Client: My target is a ChsH2 C-terminal OB-fold domain-containing protein: MTTETESRPFNAASFYEFLKEGKFMGVRCRENGNVYAEARPIDPVSHSNDMEWHELSGRATLSTFTCISVAPASLEAKGYGRNNPYCTGIVTLEEGPRISARIAGVDASNPQNIRTGMALRLDLSEIDPEEPGLVFRPA

My starting nanobody is: QLQLVESGGGLVQAGGSLRLSCTASGSTNAMGWFRQGPGKEREFVASIYRYDGGTYYVDSVKGRFTISRDNAKNTLYLQMNSLKSEDTAVYYCAAAGYGFSDPDVHWGKGTRVTVSS

This is the structural model for those sequences.
């Protein structure tokens, strides 16, 4: 066993493998500290290839959201739709990246009670590794 | 809009020291210093991140420059030791929510550092 188990290719496949292991991994440029939520082998700012996998805490804040009554097939299987809306939005990770996610554990029928800036945490229990969209909920 | 105000630049002899300061009107995760020397493009110097306290430096300044921040005062510092004529530049404070790949990076107006040989 070596500390080099985190040498997986910087791509989406590795990201989903980490997710199946219960790890939320972004990538970081060792030269300047830039963090990216989408895996990439080269930092687009510095053009450096000195990248590392970096475990993200899952702590975030809600930046924007919308609540939707028309659900795709995967969410219809979970009971969302015409009388059970769901919310999606942009979350800002404490490490900096902004990402799209479903916002669970909020009252989608009363969106006036949902506040931007609220503290969120990643919910790994609701993530489907085969069709992963990220899910965040109130912290 | 986030405002950044640099200070501490000046003329110094090679081998000398200066400390730059940058006061921010608000708080962001990423803060850093960039510099632009005569006839050159702006280059990264150093960065510091709030979420883990991590610090990063371009190779040419490692061991000579130290970045730090005072979160209570929203102030970023750059301690520059063992200055060389190649360090002559306008130094810019920068702040970003994501990192310096963010299109919404905020920049100060810069402070001039001149290192005489």
């Amino acid at each position: 066993m070596t500390t080099e188990t985190e040498s997986r290719p910087f791509n989406a496949a590795s990201f989903y493998e980490f997710l199946k292991e219960g790890k939320f991994m972004g990538v970081r440029c060792r030269e300047n500290g830039n963090v990216y939520a989408e895996a990439r082998p080269i930092d687009p700012v510095s053009h450096s290839n000195d990248m590392e996998w970096h475990e993200l805490s899952g702590r975030a804040t809600l930046s924007t959201f919308t609540c939707i009554s028309v659900a795709p097939a995967s969410l219809e299987a979970k009971g969302y739709g015409r009388n059970n809306p769901y919310c999606t939005g942009i979350v800002t990770l404490e490490e900096g990246p902004r990402i799209s996610a479903r916002i669970a554990g909020v009252d989608a029928s009363n969106p006036q009670n949902i506040r931007t800036g609220m503290a969120l945490r990643l919910d790994l229990s609701e993530i489907d590794p085969e069709e992963p969209g990220l899910v965040f909920r109130p912290a | 809009q986030l405002q950044l105000v640099e200070s501490g630049g000046g003329l110094v002899q090679a081998g000398g020291s200066l400390r730059l300061s940058c006061t921010a009107s608000g708080s962001t995760n990423a803060m850093g210093w960039f510099r632009q020397g005569p006839g050159k493009e702006r280059e990264f110097v150093a960065s510091i991140y709030r979420y883990d306290g991590g610090t990063y430096y371009v190779d040419s300044v490692k061991g000579r420059f130290t970045i730090s921040r005072d979160n209570a005062k929203n102030t970023l510092y750059l301690q520059m030791n063992s200055l060389k004529s190649e360090d002559t530049a306008v130094y810019y404070c920068a702040a970003a929510g994501y990192g310096f790949s963010d299109p919404d990076v905020h920049w100060g107006k810069g402070t001039r550092v001149t290192v005489s040989s």

How does it sit?

Consultant: All structures and binding changes here are computed, with no measurement to confirm them. Numbering is sequential along each chain, without an antibody scheme.

Binder S47, Y49 and Y56, in and around CDR2, gather at the target's turn around N32, as does framework F44. Binder Y51 and D52 engage target R28, the latter through a salt bridge. CDR1 reaches target E95, while CDR3 meets target N34, Y36, V45 and G96 to R98.

Client: Binder N29, in CDR1, hydrogen-bonds to the backbone of target E95. What does N29Y do to binding?

Consultant: It is predicted to impair it greatly. The variant has no reliable placement, perhaps because a bulky ring cannot reproduce the small amide's bond.

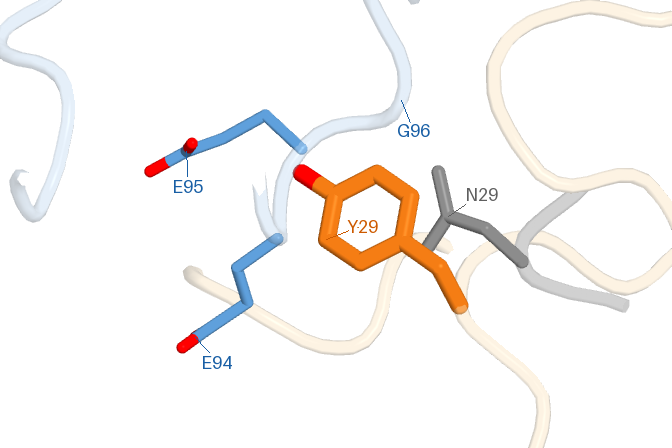
N29Y beside target E94, E95 and G96, with the old side chain gray, the new one orange and target residues blue. Only one of the repeated predictions is pictured each time, with dashes for its possible hydrogen bonds; only those that persist from model to model count as bonds in the text.

Client: Binder Y49 lies against target N32 and G33 and hydrogen-bonds to N32 and N34. Would ordering Y49L give me a better binder?

Consultant: No, a much worse one is expected, with no dependable pose. Leucine has neither the flat ring nor the hydroxyl that probably fit this turn.

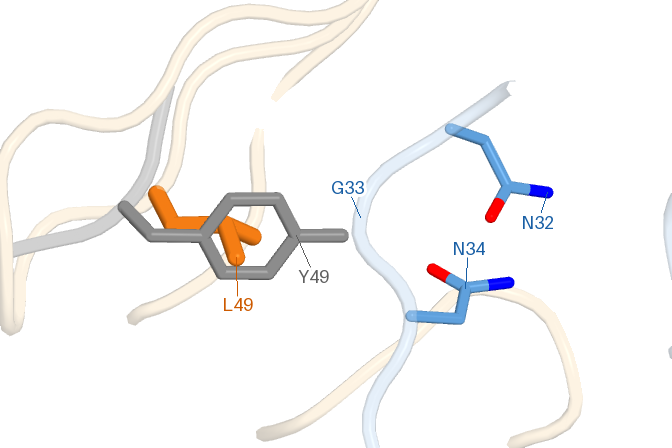
Y49L beside target N32, G33 and N34.

Client: Does Y49R, replacing that same tyrosine at the target's turn, give better affinity than the incumbent, my best design so far?

Consultant: No, far poorer predicted affinity, and its placement is uncertain. Arginine can donate hydrogen bonds, so the two variants suggest that tyrosine's particular shape matters.

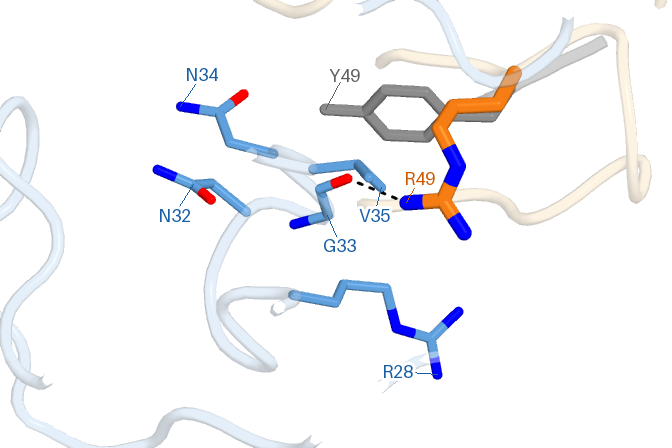
Y49R with target R28 and N32 to V35.

Client: In CDR3, binder Y98 rests on target G96, P97 and R98 and hydrogen-bonds to that arginine. Briefly, Y98L and binding?

Consultant: Sharply impaired, in the prediction. No clear pose emerges. Aromatic rings often stack well on proline, and leucine may be a poor substitute.

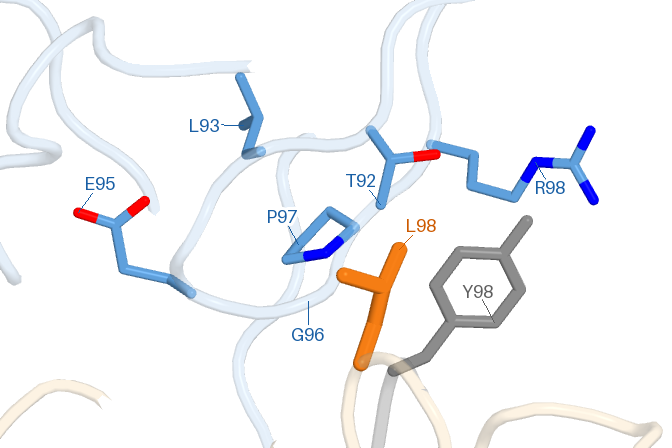
Y98L laid onto the earlier design's pose, near target G96, P97 and R98.

Client: Binder G99, also in CDR3, only grazes target N34. Would G99I be a better binder to order?

Consultant: Yes, it is predicted to be better, and it becomes the incumbent. Isoleucine still only grazes target N34, while binder Y98 loses its packing against target R98, and binder S101 against target Y36. These contacts don't explain the gain; possibly the branched residue steadies the loop.

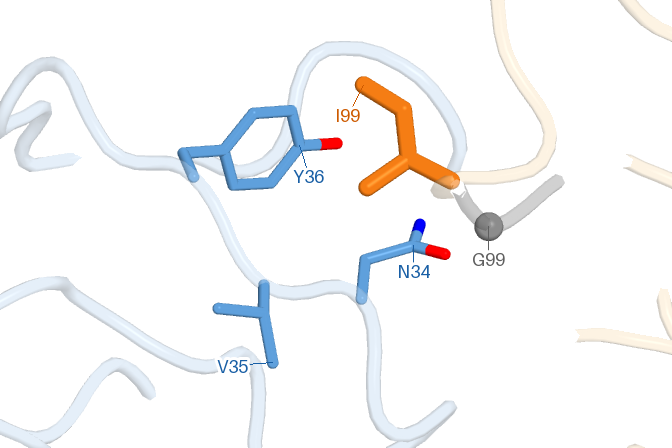
G99I beside target N34, V35 and Y36.

Client: In this incumbent, CDR3's D104 forms a salt bridge with target R98. Does D104Y raise affinity?

Consultant: No, computed affinity is far poorer. The tyrosine just brushes target N34, and binder P103 gains contact with target N34 and V45. That apparently cannot make up for the lost charge pair.

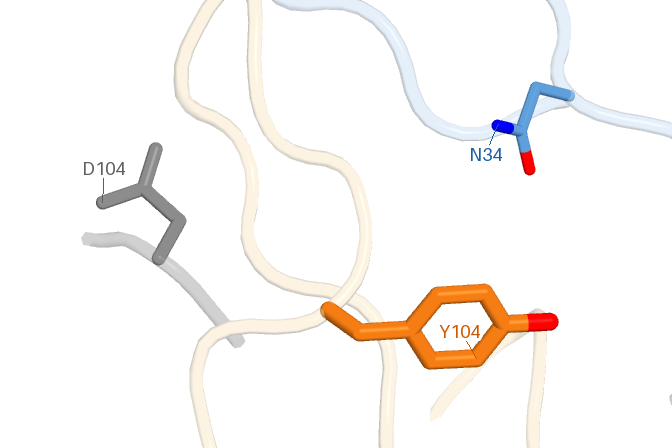
D104Y near target N34, with the old binder laid onto the new pose.

Client: Back at binder N29, which bonds to the backbone of target E95, how does N29K affect binding?

Consultant: The prediction is a large loss, without a trustworthy pose. Like tyrosine, lysine may be too long to make asparagine's bond.

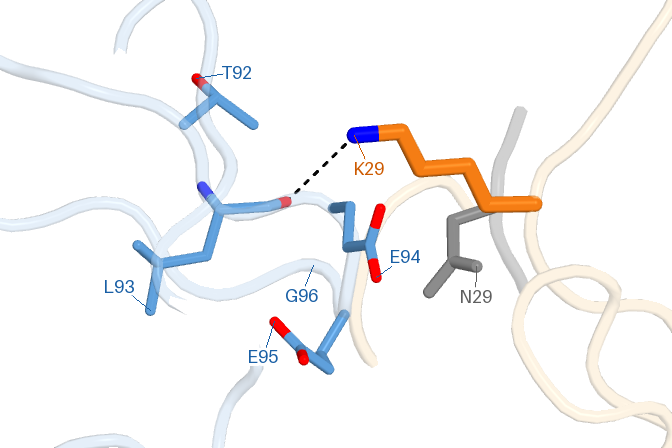
N29K beside target T92 to G96.

Client: Binder I99 lightly touches target N34. Would ordering I99P improve on what I have?

Consultant: No, expect a much worse binder. Proline does nestle against target V35, Y36 and P97, so added contact is no guarantee. It may distort the loop, and it removes a backbone hydrogen-bond donor.

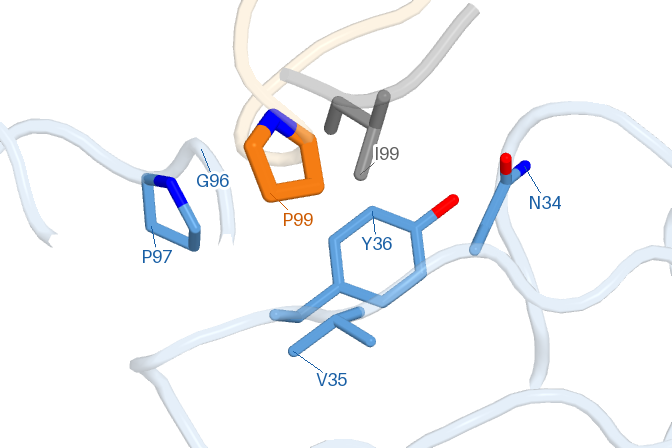
I99P with target N34 to Y36, G96 and P97.

Client: Next door, binder F100 skims target N34 and V45. Does F100G beat the incumbent's affinity?

Consultant: No, modelled affinity is far poorer, and the pose is unresolved. Such light contacts don't account for that; the ring may support CDR3's shape, which glycine would loosen.

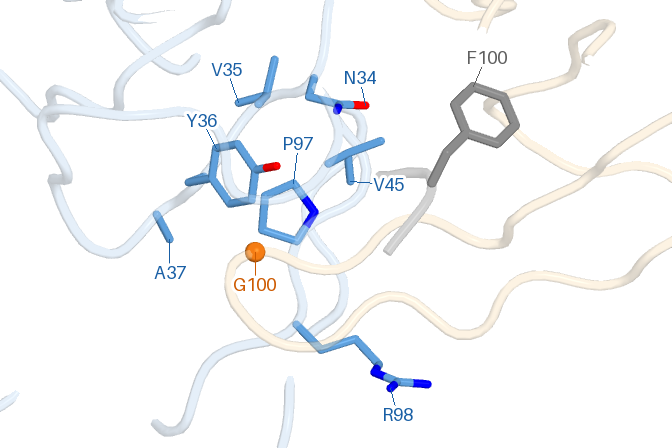
F100G laid onto the earlier design's pose, near target residues including N34, Y36 and V45.

Client: Binder Y51, in CDR2, hydrogen-bonds to target R28 and leans on E94 and E95. Y51N and binding?

Consultant: Predicted to suffer badly, with no settled placement. Asparagine is probably too short to span those target residues.

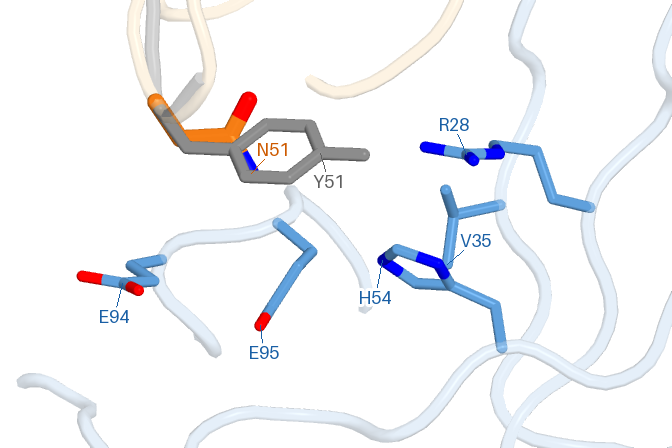
Y51N laid onto the earlier design's pose, with target R28, V35, H54, E94 and E95.

Client: Binder S47, at the base of CDR2, hydrogen-bonds to the backbone of target N32. Would S47D get me a better binder?

Consultant: No, a far worse one by prediction, and it cannot be placed with confidence. A carboxylate may be costly to bury against backbone, and it lacks serine's donor.

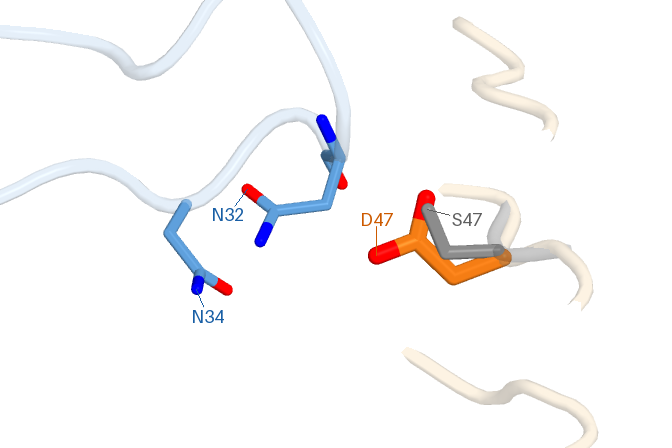
S47D laid onto the earlier design's pose, near target N32 and N34.

Client: Binder D104 pairs with target R98. Does D104G give better affinity?

Consultant: No, predicted affinity is poorer, though the drop is smaller than with tyrosine. Glycine keeps no consistent contact with the target. Both variants lose the salt bridge, which suggests it contributes.

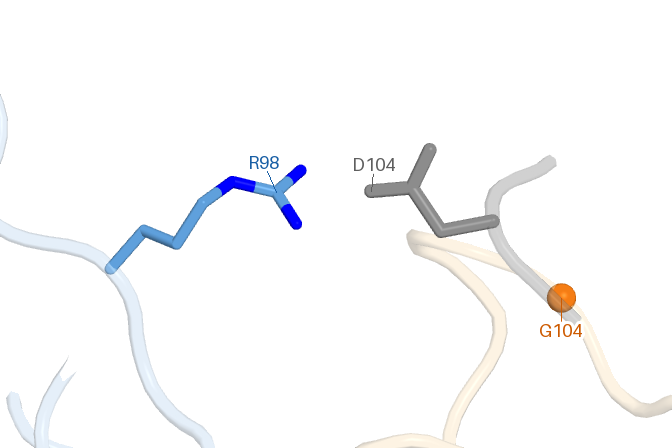
D104G beside target R98.

Client: Binder Y98 now lies over target G96 and P97. What does Y98F do to binding?

Consultant: It severely impairs predicted binding and leaves the pose in doubt. The ring remains, so the packing doesn't explain this. Leucine and phenylalanine both lack the hydroxyl, which may matter even though its bond to target R98 appears only in the starting design.

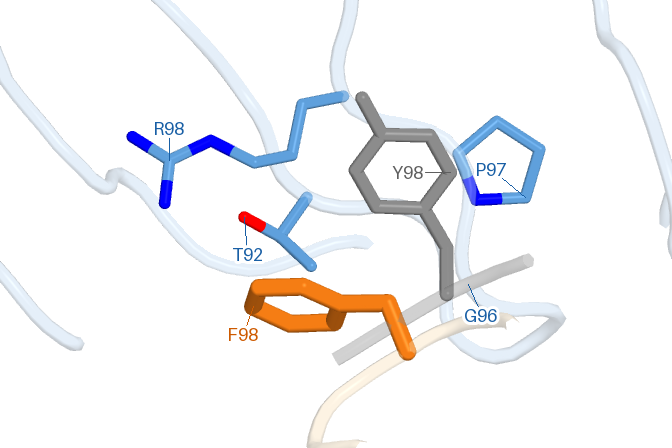
Y98F with target T92, G96, P97 and R98.

Client: Binder Y51 still bonds to target R28 and touches E94 and E95. Would ordering Y51F give me a better binder?

Consultant: Yes, a better one is predicted, so the incumbent becomes G99I+Y51F. Phenylalanine sits against target R28, V35, E94 and E95. Packing is also gained between binder Y56 and target R28, binder Y98 and target Y36, and binder I99 and target V45. Without the hydroxyl, the ring may settle better against the valine and the nonpolar stems of the charged residues.

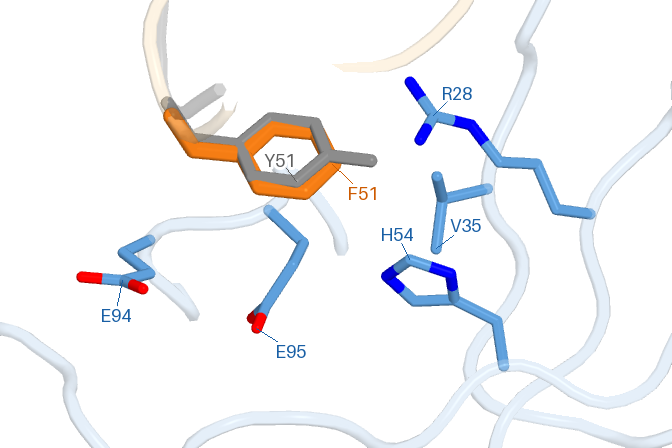
Y51F among target R28, V35, H54, E94 and E95.

Client: With binder F51 against target R28, V35, E94 and E95, does F51M increase affinity?

Consultant: No, computed affinity falls steeply, and no convincing pose appears. Methionine is hydrophobic but flexible. Taken with the asparagine variant, this points to a need for the ring.

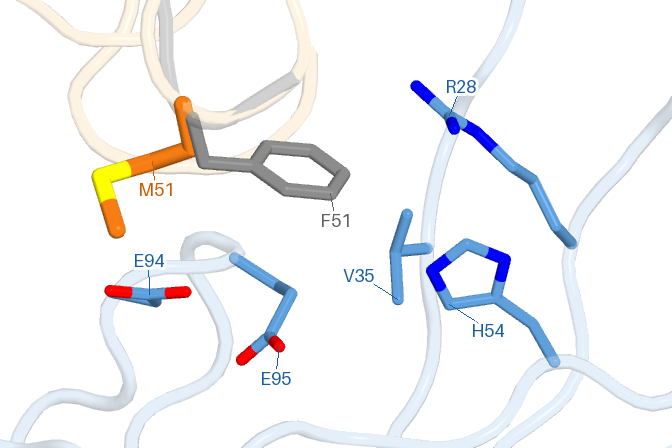
F51M laid onto the earlier design's pose, with target R28, V35, H54, E94 and E95.

Client: Binder G97, in CDR3, makes glancing contact with target G96. Briefly, G97V and binding?

Consultant: Much weaker, as modelled, with no reliable pose. The contact offers little explanation; the loop may need a backbone bend that glycine allows and valine resists.

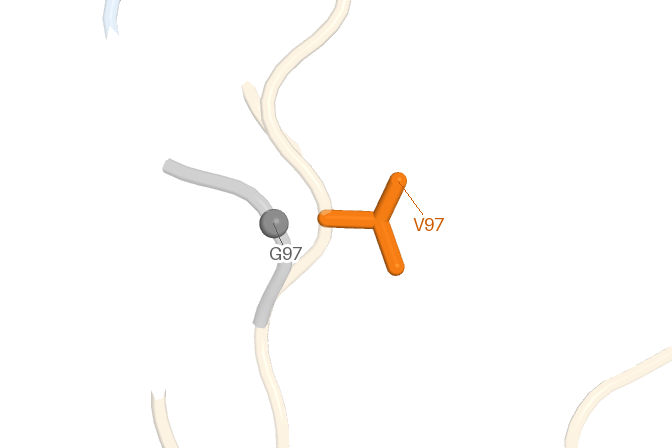
G97V laid onto the earlier design's pose, with no target residue close enough to draw.

Client: Binder S47 keeps its bond to the backbone of target N32. Would S47E be a better order than the incumbent?

Consultant: No, it is expected to bind far worse, and its placement is unclear. Both acids fare poorly despite their different reach, suggesting that this spot suits something small and neutral.

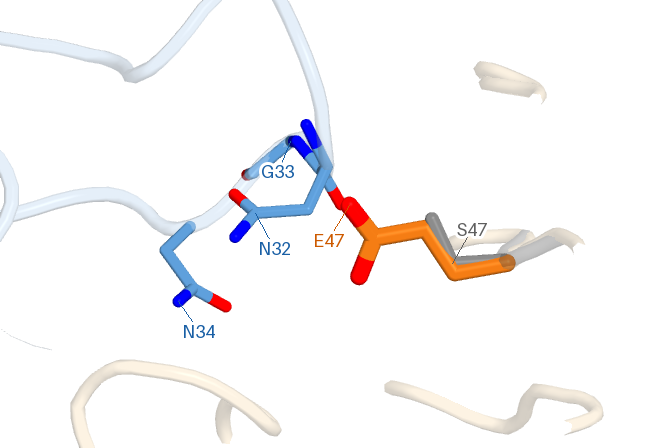
S47E laid onto the earlier design's pose, near target N32, G33 and N34.

Client: Binder S101, in CDR3, now scarcely reaches target V45. Does S101Q give better affinity than the incumbent has?

Consultant: Yes, better predicted affinity, and the change is kept. Glutamine rests against target V45, probably because its longer chain reaches that hydrophobic loop residue while its amide can stay in water.

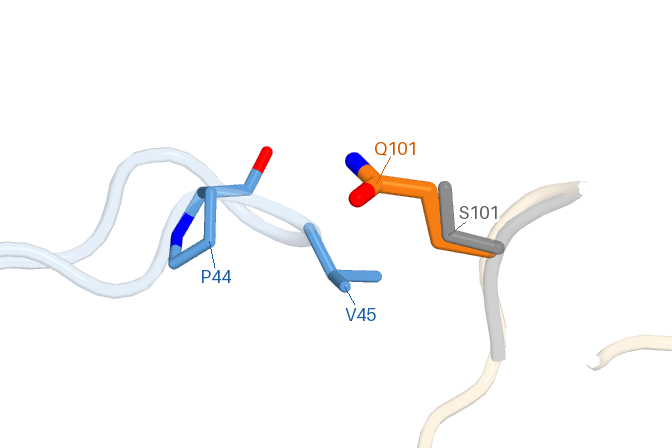
S101Q beside target P44 and V45.

Client: Which design is best overall?

Consultant: Y51F+G99I+S101Q, which is predicted to bind far better than the start and has a confidently modelled interface: QLQLVESGGGLVQAGGSLRLSCTASGSTNAMGWFRQGPGKEREFVASIYRFDGGTYYVDSVKGRFTISRDNAKNTLYLQMNSLKSEDTAVYYCAAAGYIFQDPDVHWGKGTRVTVSS

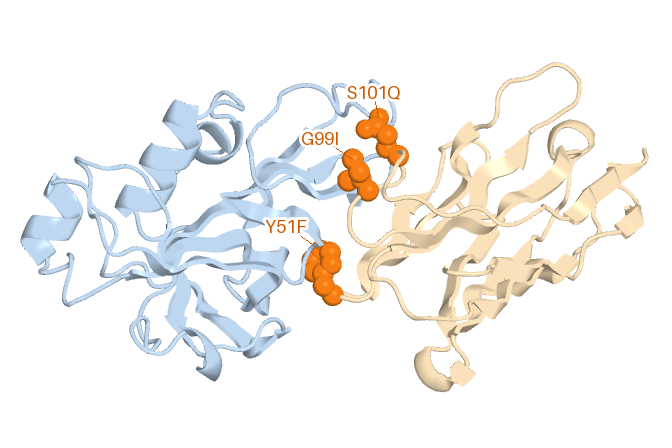
The whole final complex, with the target pale blue, the binder pale orange and the side chains of Y51F+G99I+S101Q as orange spheres.

Client: So what does this target want from a binder?

Consultant: The predictions favor hydrogen bonds to its backbone: from binder N29 to target E95, and from a small S47 and an aromatic Y49 to the target's turn around N32. Binder F44 and Y56 flank that turn and binder D52 pairs with target R28, though no variant tests those three. At binder position 51, they favor a plain aromatic ring against target R28, V35, E94 and E95.

In the binder's CDR3, they favor tyrosine at 98, hydroxyl included, over target G96 and P97, with isoleucine at 99 and glutamine at 101 reaching target V45. They also favor keeping binder G97 and F100, perhaps for loop shape, and D104, although its salt bridge is not among the final design's modelled contacts.

On the binder, they argue against long side chains at 29, acids at 47, losing the rings at 49, 51, 98 or 100, valine at 97 and proline at 99. Judge each hydroxyl separately: swapping tyrosine for phenylalanine helps predicted binding at 51 and greatly harms it at 98.